# Designing a minibinder against a SocA-like Panacea domain protein

The target was the antitoxin SocA-like Panacea domain-containing protein from Alloscardovia omnicolens.

Target sequence: MTALDVANTFIARHPSLFLSNLSLNKLVYFAQVESLRQTGKPLYDSEIQAQQYGPVVPEVYYAFHEWRNLIITSPAMQVKNDSYMNQIVDAVADKYGFFNSF

Starting binder sequence: MSLSLSEKEMLIEEQIAIIILERNGGSEKLIQQFVKPFELESKDASKEEIEEIFKEAKKEVEENQ

Here is the predicted structure of the unmutated complex.
């Protein structure tokens, strides 16, 4: 799995979260933490960078850069159907999704 | 100056990841992907706030076993 696979899965499965590039990066970062919590293994091998406004996953940030600060309404590429990734994404969305809806 | 609630939550999640990776023999490169954001985000936190974050992170790891 790449971080972009995870990002596309958030967009496809959770459009009601109204995700921006910034909030999407945060959730993709939390998906890595959630995988470590559940199995002790990372969900993706993509790079994470520390930045002034929090951690950024460059692969995701640049894939959705053209959206600027707008709500992302379509995935950047083909959405994969992986049951482990899907349940991690859903768990993260349930945990953190309310913070984005207000 | 103290940390906001959302800043504390981020630091706790990062510390949880670090604890798990250290216990499971995760690579130093992967551990540093959480240590570096933690250090940057906590640079202005008080000693007491950092101790609270470590305590909460350890509690959550132990409760989820």
């Amino acid at each position: 799995m790449t971080a972009l696979d995870v990002a596309n899965t958030f967009i496809a499965r959770h459009p009601s979260l109204f995700l921006s590039n910034l909030s999407l990066n945060k959730l993709v970062y939390f998906a890595q933490v959630e995988s470590l919590r559940q199995t002790g293994k990372p969900l993706y091998d993509s790079e994470i960078q520390a930045q002034q406004y929090g951690p950024v996953v460059p692969e995701v940030y640049y894939a959705f850069h053209e959206w600027r600060n707008l709500i992302i309404t379509s995935p950047a590429m083909q959405v994969k159907n992986d049951s482990y990734m899907n349940q991690i994404v859903d768990a993260v969305a349930d945990k953190y999704g309310f913070f984005n809806s207000f | 100056m103290s940390l906001s609630l959302s800043e504390k939550e981020m630091l706790i999640e990062e510390q949880i990841a670090i604890i798990i990776l250290e216990r499971n023999g995760g690579s130093e490169k992967l551990i540093q992907q959480f240590v570096k954001p933690f250090e940057l985000e906590s640079k202005d936190a008080s000693k007491e706030e950092i101790e609270e974050i470590f305590k909460e992170a350890k509690k959550e790891v132990e409760e989820n076993q």

Nothing was measured in the lab: every structure and outcome came from a computational prediction.

## Round 1: Q33L

Q33L, in the binder's second helix, was predicted to weaken binding greatly. The glutamine had rested against target I48, whereas the leucine variant could not be placed reliably on the target. The polar amide seemed to offer something beside this target loop that a hydrocarbon could not replace.

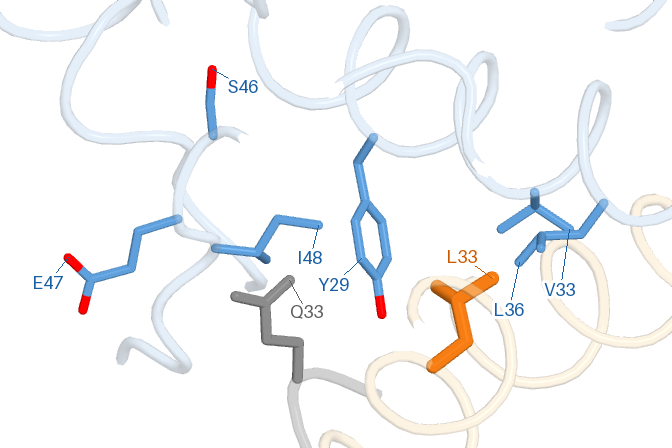
Q33L overlaid on the earlier pose, with the old side chain gray, the new one orange and target residues including S46, E47 and I48 blue. The close-ups each come from a single predicted structure, whose polar contacts are dashed; some don't hold up in repeat predictions, and the text doesn't count them.

## Round 2: P37V

P37V ranked better than the starting design and became the parent sequence. Valine kept the proline's contacts with target A50 and P55 and also reached Y29, although binder M10 and E13 lost some packing. It probably filled this hydrophobic patch more fully, and removing a proline may also have steadied helix 2.

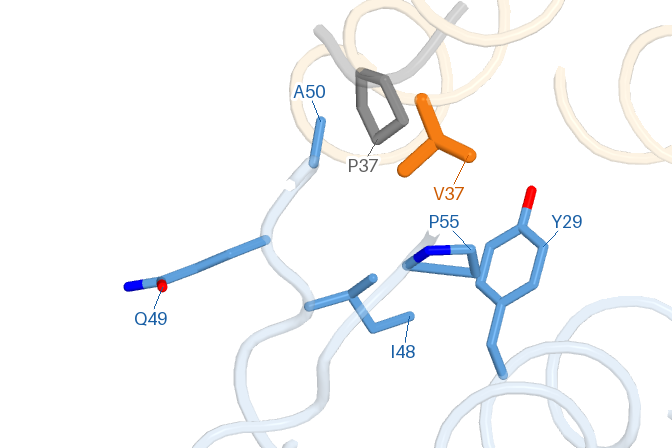
P37V with target Y29, A50 and P55.

## Round 3: E14R

In helix 1, E14R scored far below the parent sequence. The glutamate had lain against target Y29 and hydrogen-bonded to it; with arginine, no dependable binding mode emerged. A carboxylate can accept a hydrogen bond from a tyrosine hydroxyl, a role for which the longer, positive arginine was presumably ill suited.

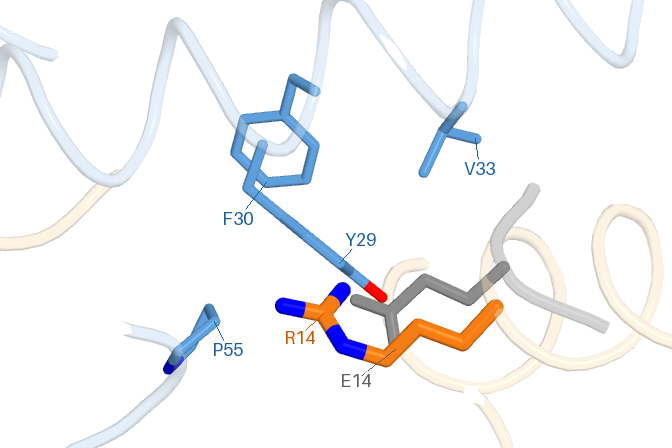
E14R with target Y29, F30 and V33.

## Round 4: M10K/L21Q

Together, M10K/L21Q were predicted to diminish binding sharply. These helix 1 positions had touched target F30 and L36, respectively, and the variant's placement was uncertain. Both changes put polar groups against hydrophobic partners, so either could have been responsible.

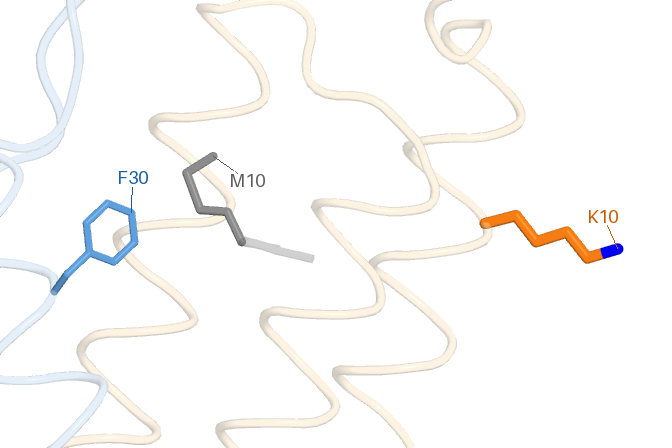
M10K beside target F30, overlaid on the earlier pose.

## Round 5: E14K/L40H

E14K/L40H ranked far worse than the parent sequence. Lysine still leaned on target Y29 but lost the hydrogen bond. In helix 2, histidine kept the leucine's contact with target A50 and traded packing on Q51 for a hydrogen bond to its backbone. Given round 3, the lysine was the likelier cause, though the histidine was never tested alone.

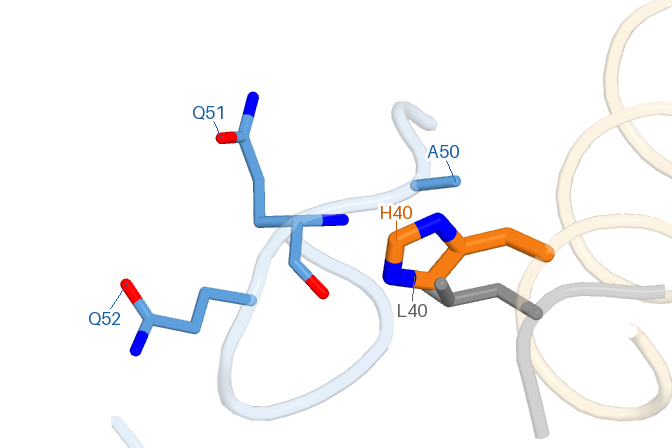
L40H with target A50, Q51 and Q52.

## Round 6: Q33L

Tried with V37 now in the binder, Q33L was again predicted to be strongly deleterious. In this parent sequence, the glutamine contacted target E47 and hydrogen-bonded to the backbone of I48. A leucine side chain cannot make that bond, which may be why the variant found no convincing position.

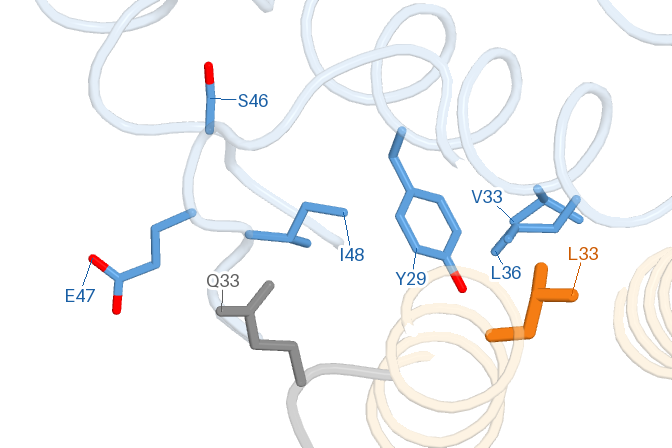
Q33L superposed on the earlier pose near target S46, E47 and I48.

## Round 7: K36L

K36L was predicted to be neutral and was not kept. Lysine and leucine alike only grazed target A50, suggesting that this helix 2 position lay too near the rim for extra hydrophobicity to matter.

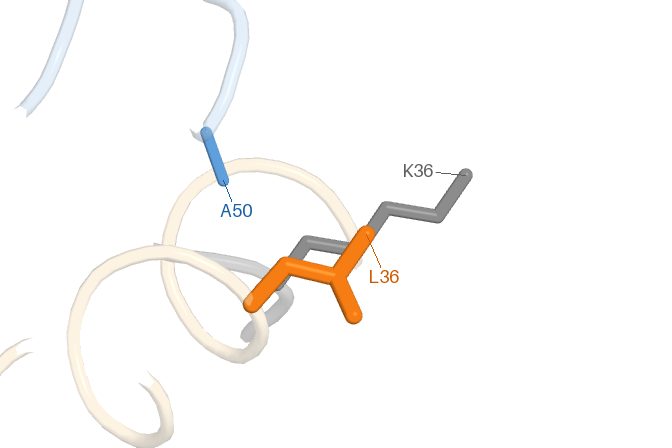
K36L beside target A50.

## Round 8: F34Q

F34Q scored below the parent sequence. From helix 2, the phenylalanine had spanned target Y29, Q32, V33, L36 and I48, while glutamine made only a hydrogen bond to Y29. That bond apparently did not repay the cost of setting an amide on a largely hydrophobic surface.

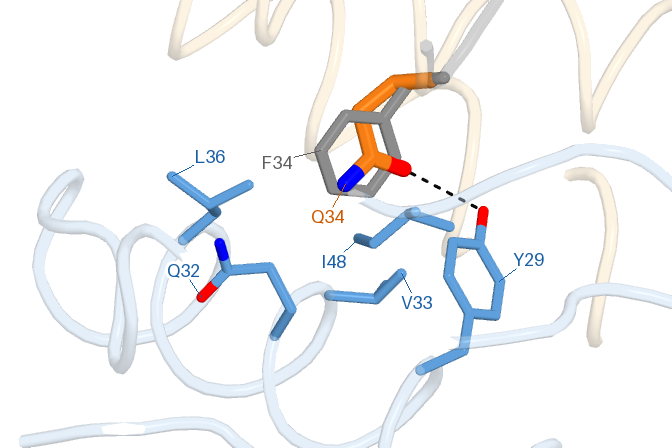
F34Q with target Y29, Q32, V33, L36 and I48.

## Round 9: A17D

A large loss of binding was predicted for A17D. The alanine, in helix 1, had nestled against target V33 and L36, and the aspartate variant had no trustworthy pose. Burying a charge against these aliphatic side chains would probably strip away its water without supplying a polar partner.

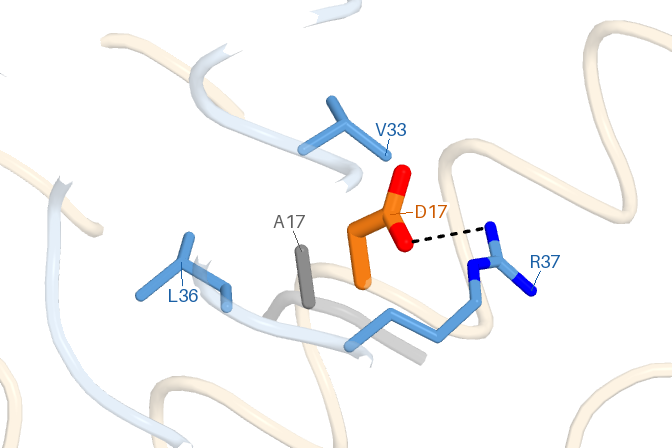
A17D with target V33, L36 and R37.

## Round 10: A17D/K36L

The combination A17D/K36L ranked far worse than the parent sequence. The alanine's fit against target V33 and L36 gave way to a complex too uncertain to interpret. Rounds 7 and 9 pointed to the aspartate as the cause, with the peripheral leucine offering no rescue.

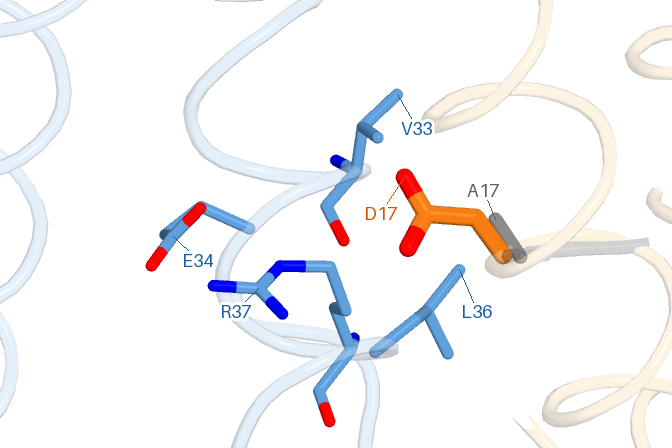
A17D overlaid on the earlier pose, with target V33, E34, L36 and R37.

## Round 11: E14W/A17M

E14W/A17M was predicted to weaken binding severely. The original residues had met target Y29, V33 and L36, but the variant could not be positioned with confidence. Larger side chains on successive turns of helix 1 may have crowded the target helix, and the carboxylate that bonded to Y29 was also gone.

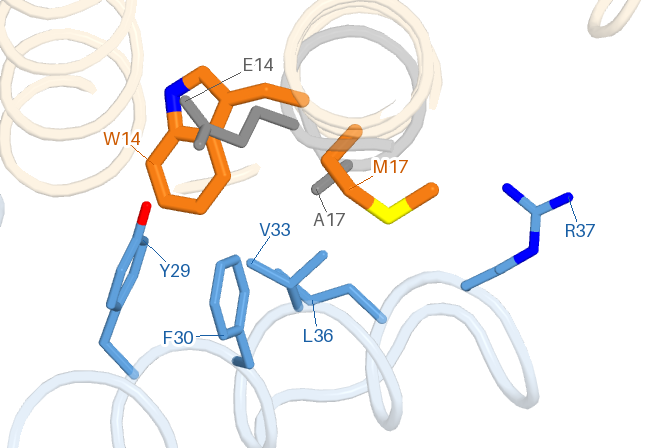
E14W/A17M with target Y29, F30, V33 and L36.

## Round 12: E14Q/V37P

With E14Q/V37P, the design scored below the parent sequence. Glutamine preserved both the packing and the hydrogen bond to target Y29, while proline kept target A50 and P55 but no longer reached Y29. Undoing round 2 could account for the decline, so the need for a charge at binder position 14 remained unsettled.

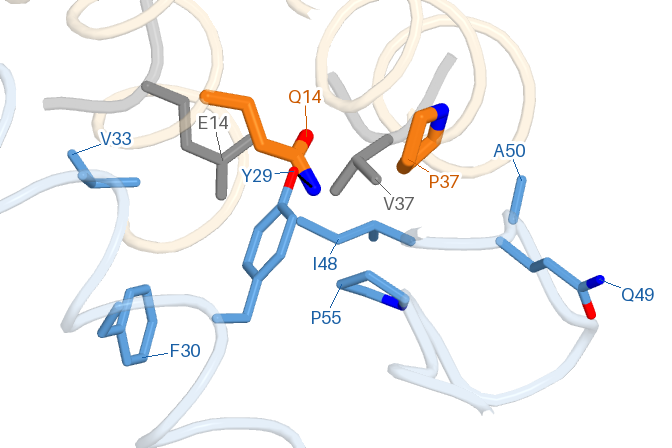
E14Q/V37P with target Y29, F30, A50 and P55.

## Round 13: F34I/E60H

F34I/E60H was predicted to boost binding greatly, and both changes entered the parent sequence. Isoleucine only brushed target Y29 and L36, where phenylalanine had packed broadly, and position 60 in helix 3 made no consistent target contact before or after. Nearby, binder L30 gained packing on target L36, and binder Q33 on target I48. A smaller hydrophobic residue perhaps let helix 2 settle differently, but the contacts did not explain so large a gain, and neither change was isolated.

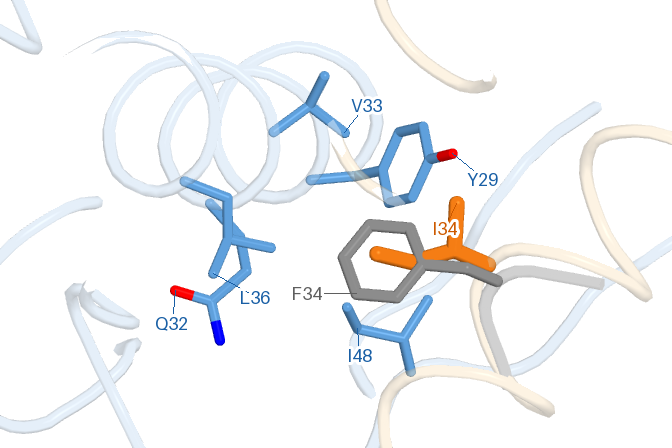
F34I with target Y29, Q32, V33, L36 and I48.

## Round 14: A17S/Q33N

A17S/Q33N ranked worse than the new parent sequence. Serine held on to target L36 but lost V33; asparagine kept its packing and backbone hydrogen bond at target I48 but lost E47. Either the added polarity of serine or the shorter reach of asparagine could have been the cost.

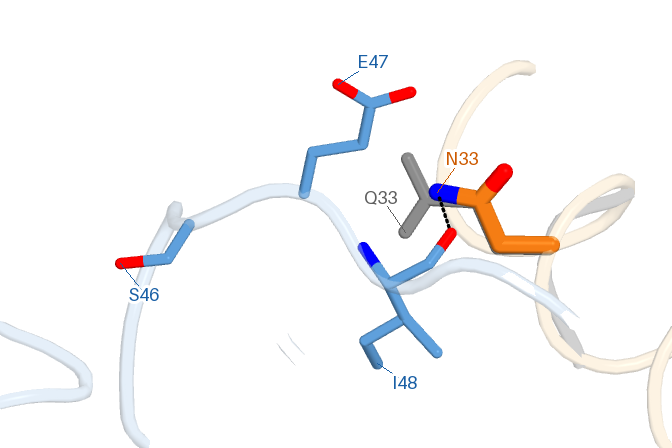
Q33N with target S46, E47 and I48.

## Round 15: S6I/E13D

S6I/E13D was predicted to strengthen binding, and the pair was carried forward. Early in helix 1, serine had touched target F99, and isoleucine covered Y96 as well, a natural match for these aromatic rings. Aspartate kept the glutamate's salt bridge to target K95, exchanged the one to R37 for packing, and added a hydrogen bond to Y96. It remained close to the like-charged target E34. Both changes engaged target Y96, so the credit could not be divided.

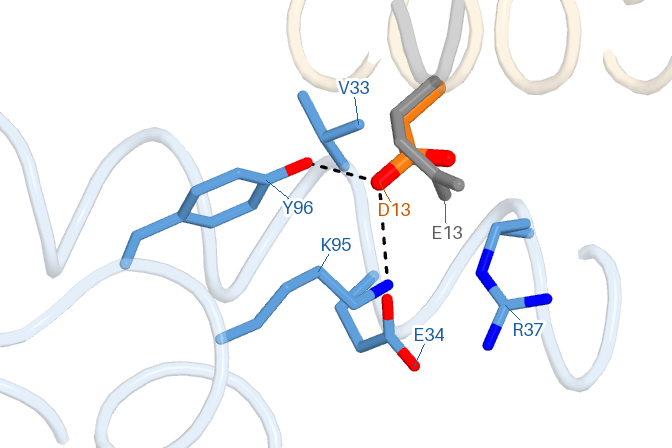
E13D with target E34, R37, K95 and Y96.

## Round 16: M10E

M10E scored about level with the parent sequence, which was retained. Methionine had lain against target F30, Y96 and F99. Glutamate kept the first two and formed a salt bridge with target K26, which plausibly offset the lost hydrophobic contact.

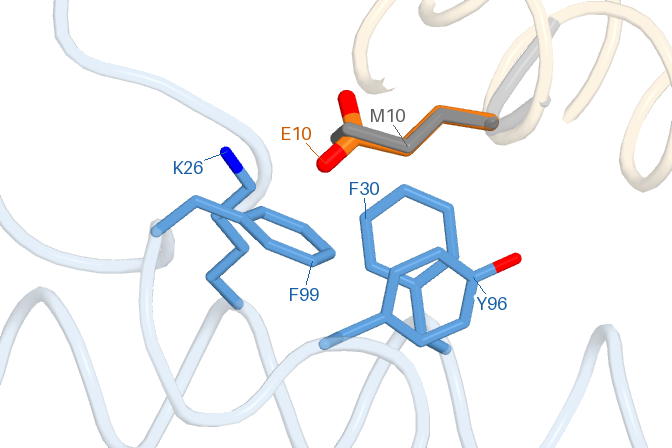
M10E with target K26, F30, Y96 and F99.

## Round 17: A17L/I20T

A17L/I20T was predicted to be highly deleterious. Leucine still contacted target V33 and L36, but threonine gave up the isoleucine's packing on target R37. Binder I16 also came away from R37, and binder E14 from target F30 and V33. The bulkier leucine may have propped helix 1 off the surface, although the threonine could have contributed too.

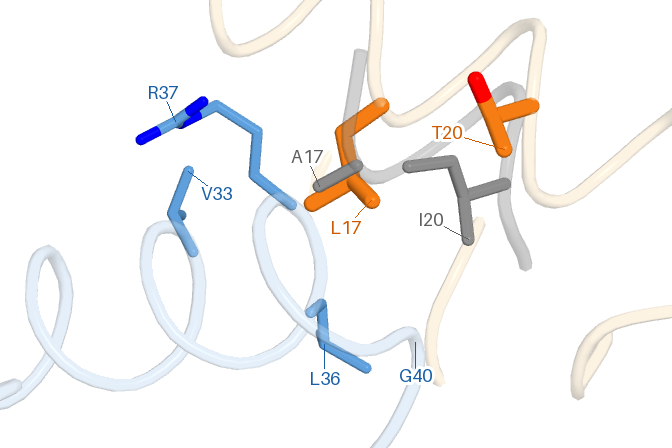
A17L/I20T with target V33, L36, R37 and G40.

## The final design and what the target wants

The best design came from round 15, carried S6I/E13D/F34I/P37V/E60H and ranked far better than the start.

Final binder sequence: MSLSLIEKEMLIDEQIAIIILERNGGSEKLIQQIVKVFELESKDASKEEIEEIFKEAKKHVEENQ

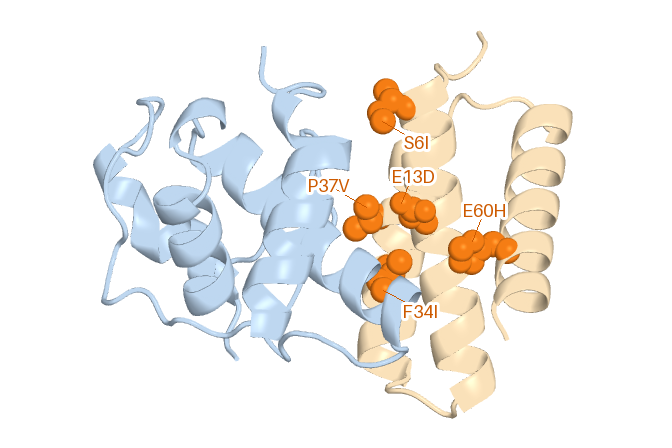
The final complex, with the target pale blue, the binder pale orange and side chains that differ from the start as orange spheres.

The predictions favored two binder helices presenting hydrophobic side chains among a few well-placed polar ones. On helix 1, that meant I6 and M10 against the target's aromatic F30, Y96 and F99, with glutamate also tolerated at position 10. Binder D13 paired with target K95 and Y96, and binder E14 supplied a hydrogen bond to target Y29. A small, nonpolar A17 faced target V33 and L36, while binder I16, I20 and L21 covered target R37 and L36.

On helix 2, they favored glutamine at position 33 to reach the backbone of target I48, and valine over proline at 37 against target Y29, A50 and P55. Binder L30 and L40 packed at either end. Position 34 did best as isoleucine, though only tested together with E60H, and position 36 seemed to matter little.

The predictions argued against arginine at binder position 14, aspartate at 17, leucine at 33 and glutamine at 34. On the weaker evidence of paired changes, they also disfavored lysine or tryptophan at 14, anything larger than alanine at 17, lysine at 10, and polar replacements at 20 and 21.